Designing a minibinder against an acyl-CoA thioesterase

The starting design is a 93-residue minibinder that rests its second helix and fourth strand against an acyl-CoA thioesterase from Actinomycetota. All structures and outcomes here come from a model that predicts each complex and rates its interface, with nothing measured at the bench.

The target, possibly one domain of the enzyme: MGEESWLELRFRDVDAFGHVYHAEYLTFLDTLRARWFASVGVDDPEQYVVARVEIDYLSSLVLADDRVRATFEVERVGTSSVTLREAVIAGDGREVARTRVVVVLRDPATGASRPVRDHERTALALSKSSGSLD

The starting binder: SRLAAVMRRALAAAPELADPAVRRAFRENAAYFVSKAAEFGLPLADDPTARRLPNGGLSVRFRKGDAYLSLEVSRRTDADGRERLTVIQELRQ

The predicted pose of the binder on its target:
């Protein structure tokens, strides 16, 4: 479980100056968000469209940082959308980016948006209302 | 290329993109955006529009029929004195 929450940084992720490309932060989040959706019980956890992203780039990543993980917090559940507060965390614990993302759930059969199902809504609410972060 | 046309139009409309760090972040986010739209089979216009926002930021829209992608870029200084590049991406089908 712990190792599945991390992504290793790769040589191809960095530019000529050794810094991770800004676009890769969003790609890391795509991968880690799908894993998080699966862990909380969202059906078809890779089947969503990122409808809106706000991203603040806080700190550079370099290959020596080794790996990243992410945190996900539910801000809102709409009819077919989920709003998440997210963060990218480097191997040493630094917060390197912070995002607010709206995803729209997708029906894999039709490609169209779909409603959040009752069991998904409950699971997302429980992840938000787990109370103490201690 | 489509990305090159976006960058040319954006640079002409928004002096903030003269800053290499801002330009790099914008280009990389635009490339991500275009890639995600293609992944989901969304048609995009070949000739995007760019518009200066009242706050000094930049809005670029790729459009085909009813579908569009927009990318907005603005710069702000947070309470800690850090410069932040805020990128907002919107996708509508």
């Amino acid at each position: 479980m712990g190792e599945e929450s991390w992504l290793e940084l790769r040589f191809r992720d960095v530019d000529a100056f050794g810094h991770v490309y800004h676009a890769e932060y969003l790609t890391f989040l795509d991968t880690l968000r799908a894993r998080w959706f699966a862990s909380v019980g969202v059906d078809d956890p890779e089947q969503y469209v990122v409808a809106r992203v706000e991203i603040d780039y806080l700190s550079s990543l370099v290959l020596a940082d080794d790996r990243v993980r992410a945190t996900f917090e539910v801000e809102r559940v709409g009819t077919s959308s989920v709003t998440l507060r997210e963060a990218v965390i480097a191997g040493d614990g630094r917060e390197v980016a912070r995002t607010r993302v709206v995803v729209v759930l997708r029906d894999p059969a039709t490609g169209a948006s779909r409603p959040v199902r009752d069991h998904e809504r409950t699971a997302l609410a429980l992840s938000k209302s787990s109370g103490s972060l201690d | 290329s489509r990305l090159a046309a976006v960058m040319r139009r954006a640079l002409a409309a928004a002096p903030e993109l003269a800053d290499p760090a801002v330009r790099r972040a914008f280009r990389e986010n635009a490339a991500y955006f275009v890639s995600k739209a293609a992944e989901f089979g969304l048609p995009l216009a070949d000739d995007p529009t760019a518009r200066r926002l009242p706050n000094g930021g930049l809005s670029v829209r790729f459009r085909k029929g009813d579908a569009y992608l927009s990318l907005e870029v603005s710069r702000r200084t947070d309470a800690d004195g850090r410069e932040r590049l805020t990128v907002i991406q919107e996708l509508r089908q």

The binder's strand pairs with a target strand, with Val87, Gln89 and Leu91 making backbone hydrogen bonds to target Ile55, Val53 and Ala51. Binder Glu90 forms a salt bridge with target Arg52, while binder Arg76, Arg84 and Thr86 gather around target Asp56.

On the binder's helix, Glu28 lies against target Tyr21 and His22, Asn29 hydrogen-bonds to target Tyr57, Tyr32 and Lys36 engage target Asp30, and Phe40 meets target Val49 and Arg106. Every replacement below is in the binder, and each candidate is built on and compared with the incumbent, the best design so far.

1. Changing lysine 36 to arginine, valine 87 to leucine and glutamate 90 to leucine gives a candidate that scores below the starting design, which stays. The original residues supply salt bridges to target Asp30 and Arg52 and a contact with target Ile55. The candidate cannot be placed reliably on the target, so its contacts are unknown. Leucine cannot make the salt bridge that Glu90 does, but no single replacement can be blamed.

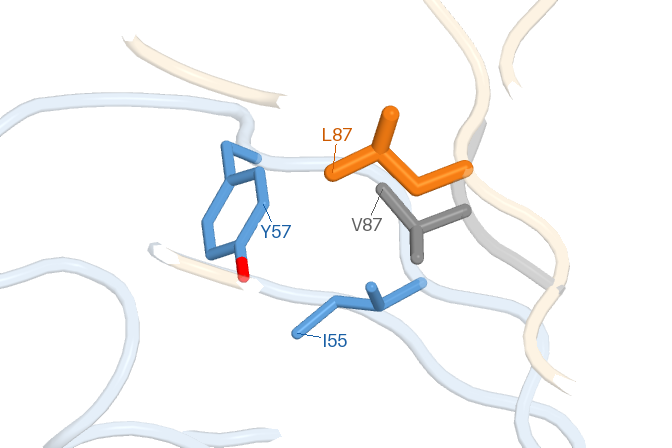
Valine 87 to leucine beside target Ile55 and Tyr57, with the old side chain in gray, the new one in orange and target residues in blue. Each close-up shows one of several predicted models, with close polar atoms joined by dashes; the text counts only contacts that most of the models share.

2. Alanine 21 to glutamate is predicted to improve binding and is carried forward. The alanine has no consistent contact, whereas the longer glutamate rests against target His22 and hydrogen-bonds to it. Binder Ala25 also settles against that histidine as Glu28 loses its packing there, and binder Arg76 gives up its salt bridge. A new polar partner for the histidine plausibly accounts for the gain.

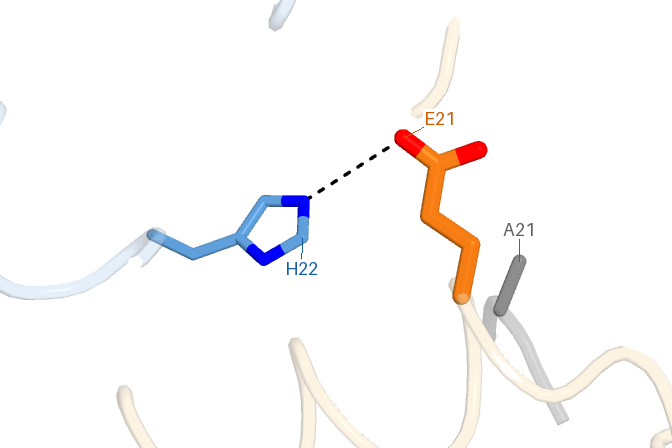
Alanine 21 to glutamate, with target His22.

3. With leucine 3 to isoleucine and asparagine 29 to leucine, predicted affinity increases, and both enter the incumbent. Position 3 has no regular target contact either way. Position 29 trades its hydrogen bond to target Tyr57 for packing against target His22 and Ala23, which also gain contacts from binder Leu85 and Tyr32, respectively. This looks like a small nonpolar cluster forming, though this candidate alone cannot separate the two replacements.

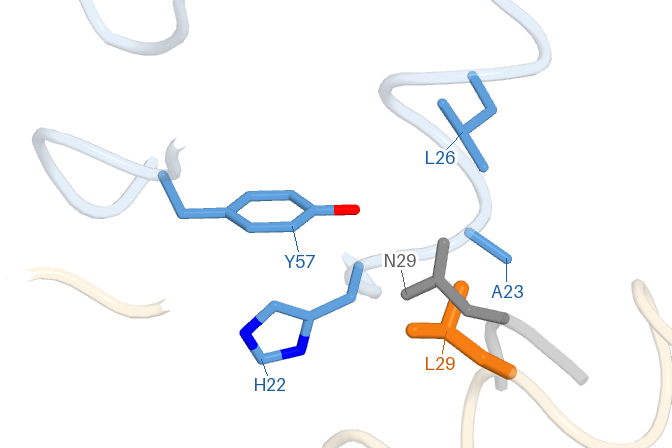
Asparagine 29 to leucine among target His22, Ala23, Leu26 and Tyr57.

4. Arginine 51 to glutamate leaves predicted affinity essentially unchanged and is not kept. The position is on the binder's first strand, where neither residue engages the target, which may be why reversing the charge matters so little. Binder Glu28 loses a hydrogen bond to target His22 but also moves away from the like charge of target Asp15.

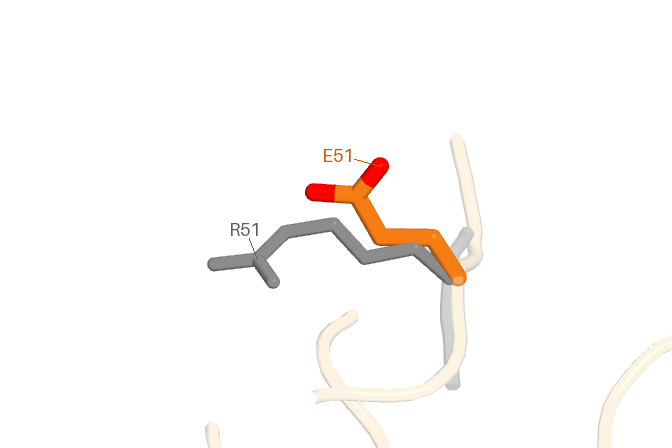
Arginine 51 to glutamate, with no target residue near enough to draw.

5. Leucine 85 to valine is predicted to impair binding, so the leucine stays. From the binder's fourth strand, Leu85 touches target His22 and Tyr57 and makes a backbone hydrogen bond to the latter. Valine keeps only the packing against the tyrosine. Both side chains are hydrophobic, so the likely issue is shape: valine is shorter and branches closer to the backbone.

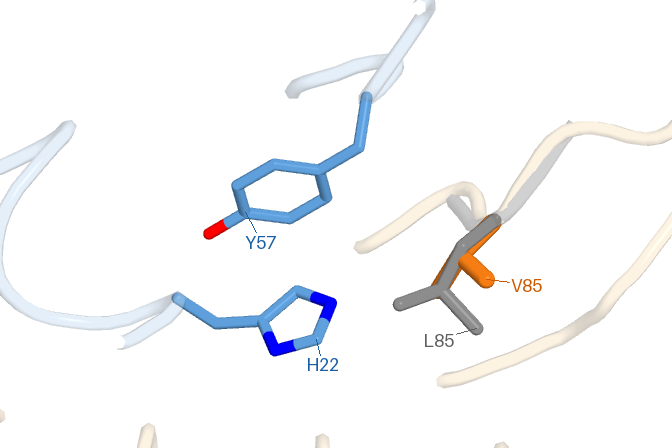
Leucine 85 to valine, next to target His22 and Tyr57.

6. Reverting leucine 29 to asparagine scores below the incumbent and is dropped. The hydrogen bond to target Tyr57 returns, but the position stops packing against target His22 and Ala23, and binder Tyr32 also loses that alanine. Because binder Ile3 remains, this isolates position 29 and suggests that nonpolar packing is worth more here than the hydrogen bond.

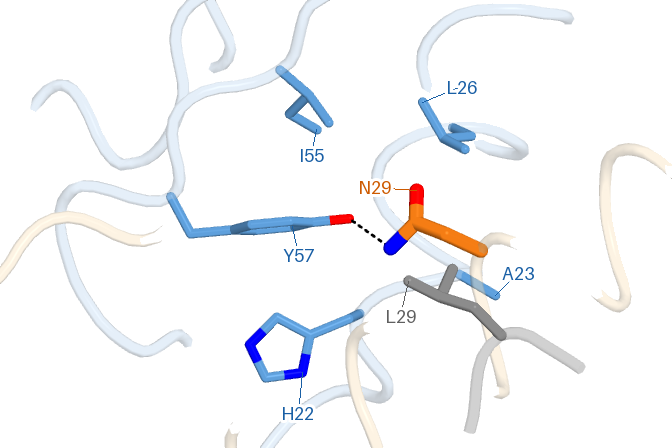
Leucine 29 to asparagine, with target His22, Ala23, Leu26, Ile55 and Tyr57.

7. A candidate combining phenylalanine 40 to methionine, leucine 85 to arginine and isoleucine 88 to lysine is expected to be a much weaker binder, and the incumbent stands. Met40 still touches target Val49, and Lys88 still touches target Glu54. Arg85 keeps the backbone bond but exchanges leucine's packing against two rings for a hydrogen bond to target His22. A charge in that cluster is a reasonable suspect, although the other replacements may contribute.

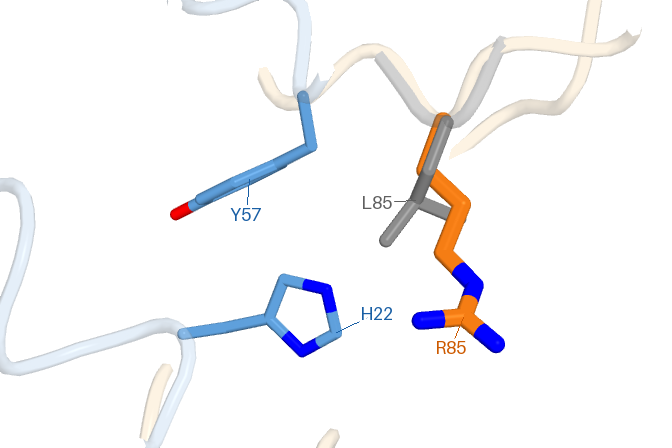
Leucine 85 to arginine, beside target His22 and Tyr57.

8. Leucine 85 to histidine, on its own, scores far below the incumbent and is discarded. The backbone bond to target Tyr57 survives, but packing against that residue and target His22 disappears, as do binder Glu28's hydrogen bonds to the target histidine. A restored salt bridge from binder Arg76 to target Asp56 does not compensate. A flat, polar ring apparently cannot fill this space as leucine does.

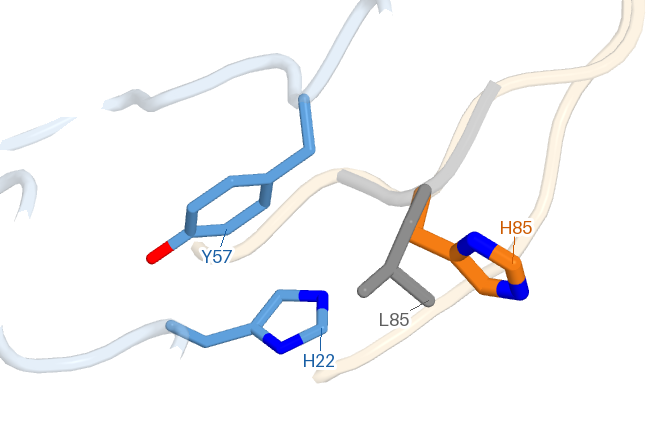
Leucine 85 to histidine, with target His22 and Tyr57.

9. On changing alanine 25 to asparagine and valine 87 to phenylalanine, predicted affinity decreases sharply, and neither is kept. Asn25 adds a hydrogen bond to target His22, yet binder Leu29 and Leu85 both lose their packing there. Phe87 keeps its backbone bond to target Ile55 and its contact with target Tyr57, but no longer nestles against the isoleucine. Either larger side chain could be crowding the cluster.

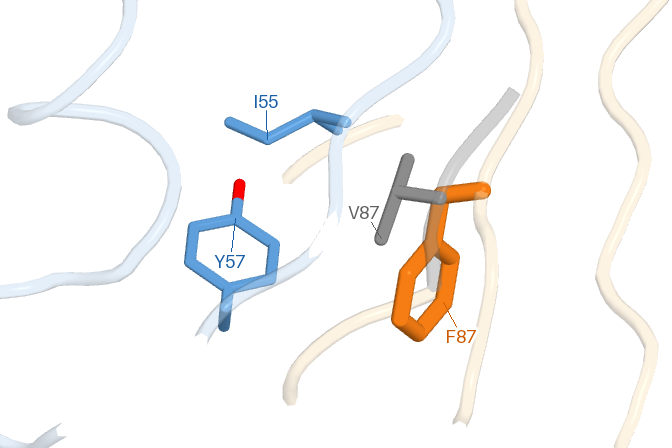
Valine 87 to phenylalanine, near target Ile55 and Tyr57.

10. Tyrosine 32 to valine with leucine 85 to tyrosine is predicted to impair binding severely, leaving the incumbent in place. The smaller Val32 reaches target Ala23 but loses target Leu26, and Tyr85 retains only the backbone bond to target Tyr57. The salt bridge from binder Lys36 to target Asp30 also goes. Helix and strand both lose packing, so the cost may be shared.

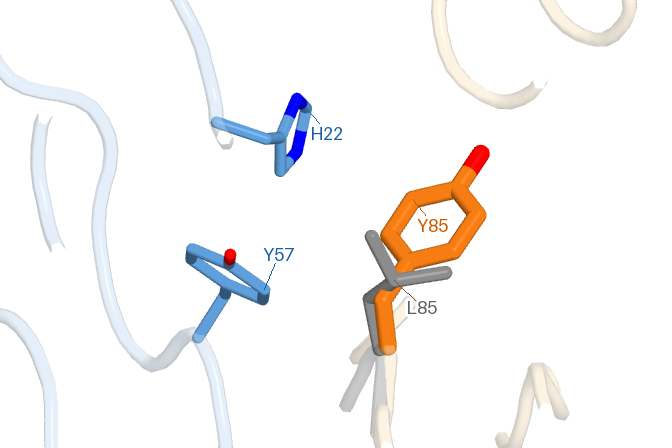
Leucine 85 to tyrosine, alongside target His22 and Tyr57.

11. Pairing leucine 29 to asparagine with arginine 63 to glutamate scores below the incumbent, and the pair is set aside. Position 63, on the second strand, has no lasting target contact in either form. Asn29 again bonds to target Tyr57 at the expense of packing against target His22 and Ala23. Given candidate 6, that exchange is probably enough to explain the result.

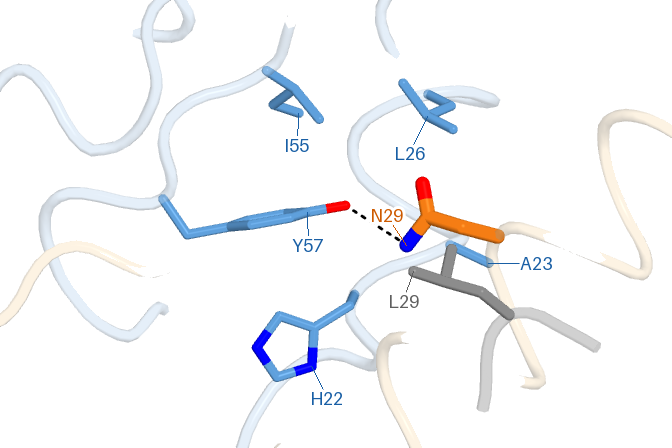
Leucine 29 to asparagine amid target His22, Ala23, Leu26, Ile55 and Tyr57.

12. Alanine 31 to arginine plus arginine 51 to glutamate is expected to give a stronger binder, which becomes the incumbent. Neither position, on the second helix and first strand respectively, holds a target contact before or after. Binder Glu28 gains a hydrogen bond to the backbone of target Ala23, but the contacts offer no direct explanation. Glu51 alone is neutral in candidate 4, which points to Arg31 or the combination.

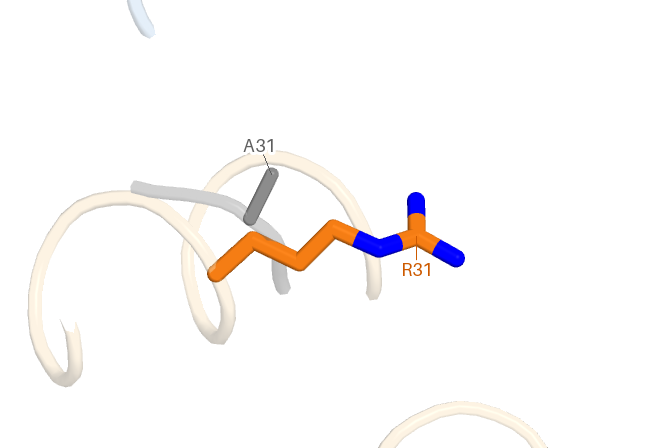
Alanine 31 to arginine, with no target residue within drawing range.

13. Together, leucine 11 to glutamate, glutamate 16 to glutamine and leucine 58 to valine score above the incumbent, and all are carried forward. They lie in the binder's first helix, a loop and the second strand, and none engages the target consistently in either version. Binder Glu28's new bond to target Ala23 disappears. The contacts do not explain this gain.

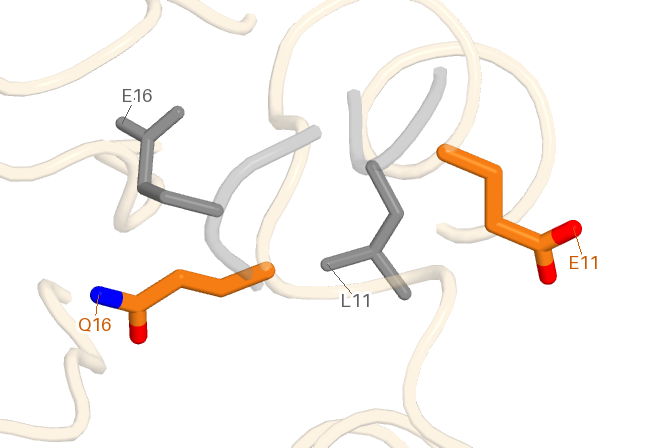
Leucine 11 to glutamate and glutamate 16 to glutamine, with no target residue close enough to show.

14. With alanine 25 to leucine, threonine 86 to leucine and glutamate 90 to methionine, predicted affinity decreases greatly, so the incumbent holds. Leu25 still meets target His22. Leu86 loses threonine's hydrogen bond to target Asp56 and only grazes target Glu54, while Met90 loses the salt bridge to target Arg52. Binder Val87 also parts from target Tyr57. Nonpolar side chains seem poorly suited to this charged face of the target strand, though bulk at position 25 may matter too.

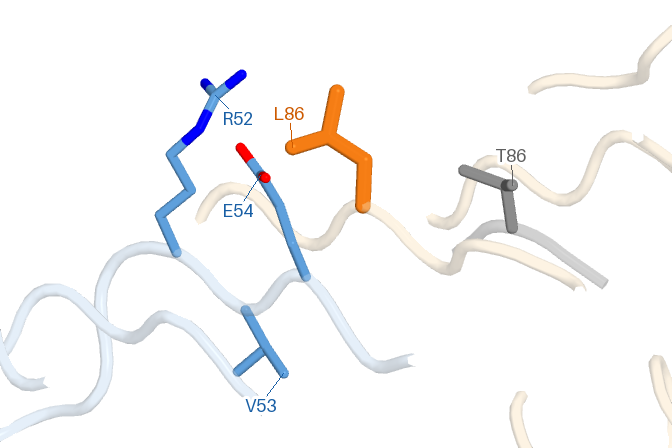
Threonine 86 to leucine near target Arg52, Val53 and Glu54, with the old binder overlaid on the new pose.

15. Leucine 29 to asparagine, now in the updated incumbent, is again predicted to impair binding and is not adopted. The same hydrogen bond to target Tyr57 replaces the same packing against target His22 and Ala23. Binder Glu28 picks up contacts with those last two residues, while binder Val87 loses its packing against target Ile55. The preference for leucine thus survives the changes elsewhere.

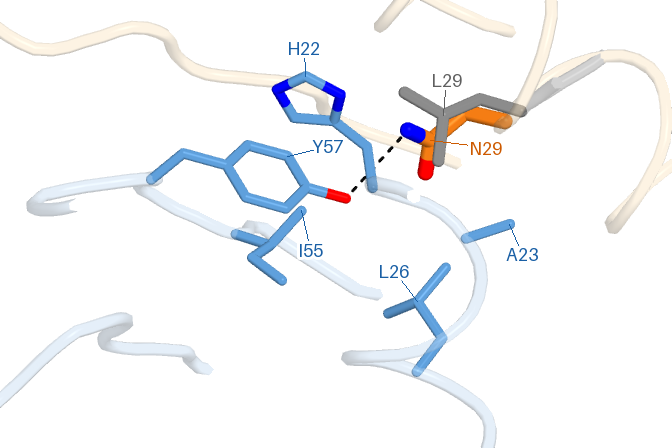
Leucine 29 to asparagine, shown with target His22, Ala23, Leu26, Ile55 and Tyr57.

16. The candidate with valine 22 to alanine, glutamate 28 to phenylalanine and phenylalanine 40 to tyrosine is expected to be a weaker binder and is dropped. Binder position 22 has no stable target contact either way. Phe28 stays against target Tyr21 and removes a negative charge near target Asp15, but cannot hydrogen-bond to the backbone of target His22 as glutamate does. Tyr40 keeps target Val49 and adds a bond to the backbone of target Val50. The lost bond may outweigh these apparent benefits, but the effects are not separated.

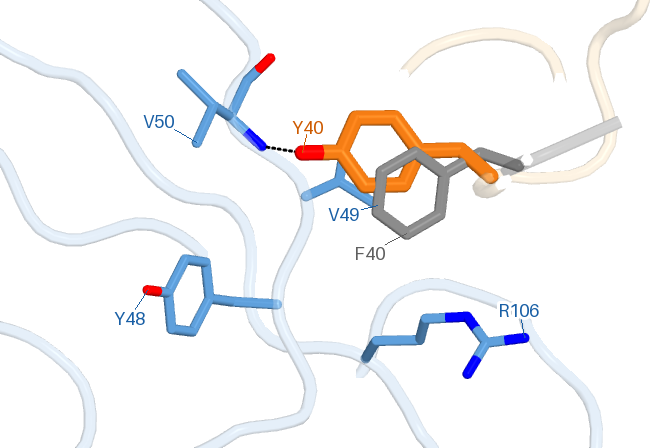
Phenylalanine 40 to tyrosine, with target Tyr48, Val49, Val50 and Arg106.

17. Changing glutamate 28 to glutamine, threonine 49 to valine and arginine 92 to asparagine scores below the incumbent, which remains. Gln28 preserves the contact with target Tyr21 and the bond to the backbone of target His22, while removing the like charge near target Asp15. Binder positions 49 and 92, both on strands, make no persistent target contact before or after. Nothing in these contacts accounts for the decline.

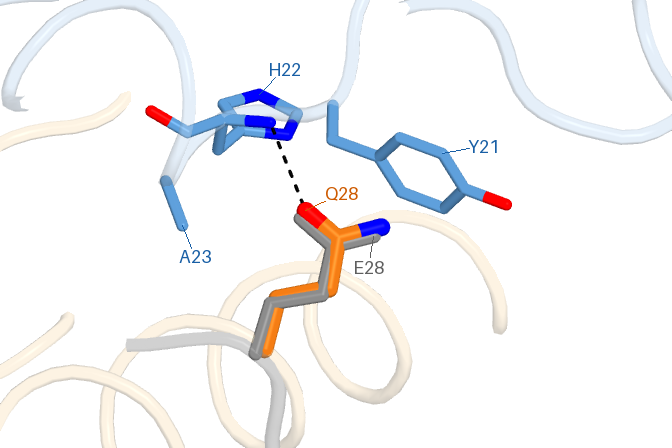
Glutamate 28 to glutamine, beside target Tyr21, His22 and Ala23.

18. Phenylalanine 33 to serine with phenylalanine 40 to valine is predicted to improve binding, and both are kept. On the second helix, Phe33 lies against target Leu26 and Val53, contacts that serine gives up, while Val40 maintains the contact with target Val49. Smaller side chains might let the helix settle more comfortably, but the contacts do not explain the gain, and neither replacement is tested alone.

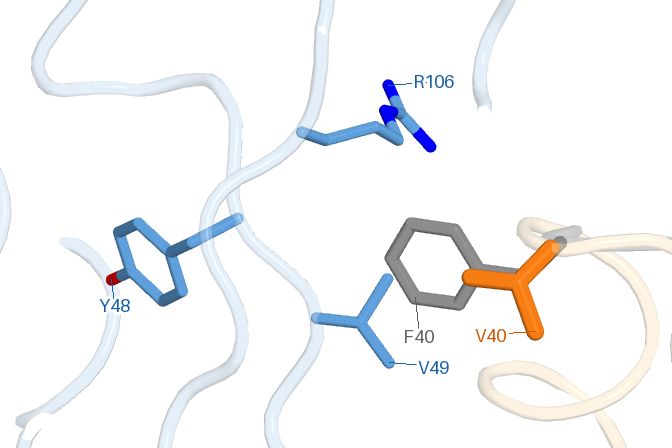
Phenylalanine 40 to valine, near target Tyr48, Val49 and Arg106.

Candidate 18 is the best design overall, scoring far above the start with a confidently predicted interface. It carries the new residues Ile3, Glu11, Gln16, Glu21, Leu29, Arg31, Ser33, Val40, Glu51 and Val58.

Its sequence: SRIAAVMRRAEAAAPQLADPEVRRAFRELARYSVSKAAEVGLPLADDPTAERLPNGGVSVRFRKGDAYLSLEVSRRTDADGRERLTVIQELRQ

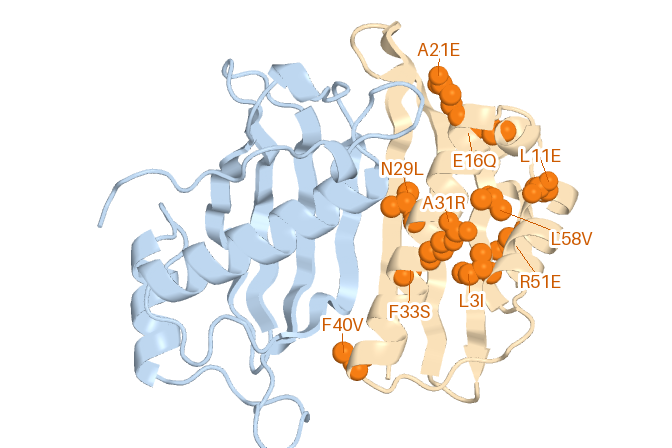
The whole final complex, with the target in pale blue, the binder in pale orange and side chains that differ from the start as orange spheres.

For this target, the predictions favor a binder strand paired with the backbone of target Ala51, Val53, Ile55 and Tyr57, next to compact nonpolar packing around target His22, Ala23 and Tyr57. The clearest preferences are for leucine at binder positions 29 and 85, where single replacements put it above asparagine at the first and above valine and histidine at the second. Small Ala25 and Val87 complete the binder's cluster, with Tyr32 reaching target Leu26, although the evidence for these comes from combined replacements.

Around that core, the predictions favor glutamate at binder position 21, and the best design keeps polar partners for the target's charges: binder Lys36 for target Asp30, binder Thr86 for target Asp56 and binder Glu90 for target Arg52. Binder Glu28 keeps its bond to the backbone of target His22, and valine suffices at position 40, at least alongside Ser33. The predictions argue against polar or aromatic residues at binder position 85, against trading the leucines' packing for a hydrogen bond and, more tentatively, against enlarging positions 25 and 87 or making positions 86 and 90 nonpolar.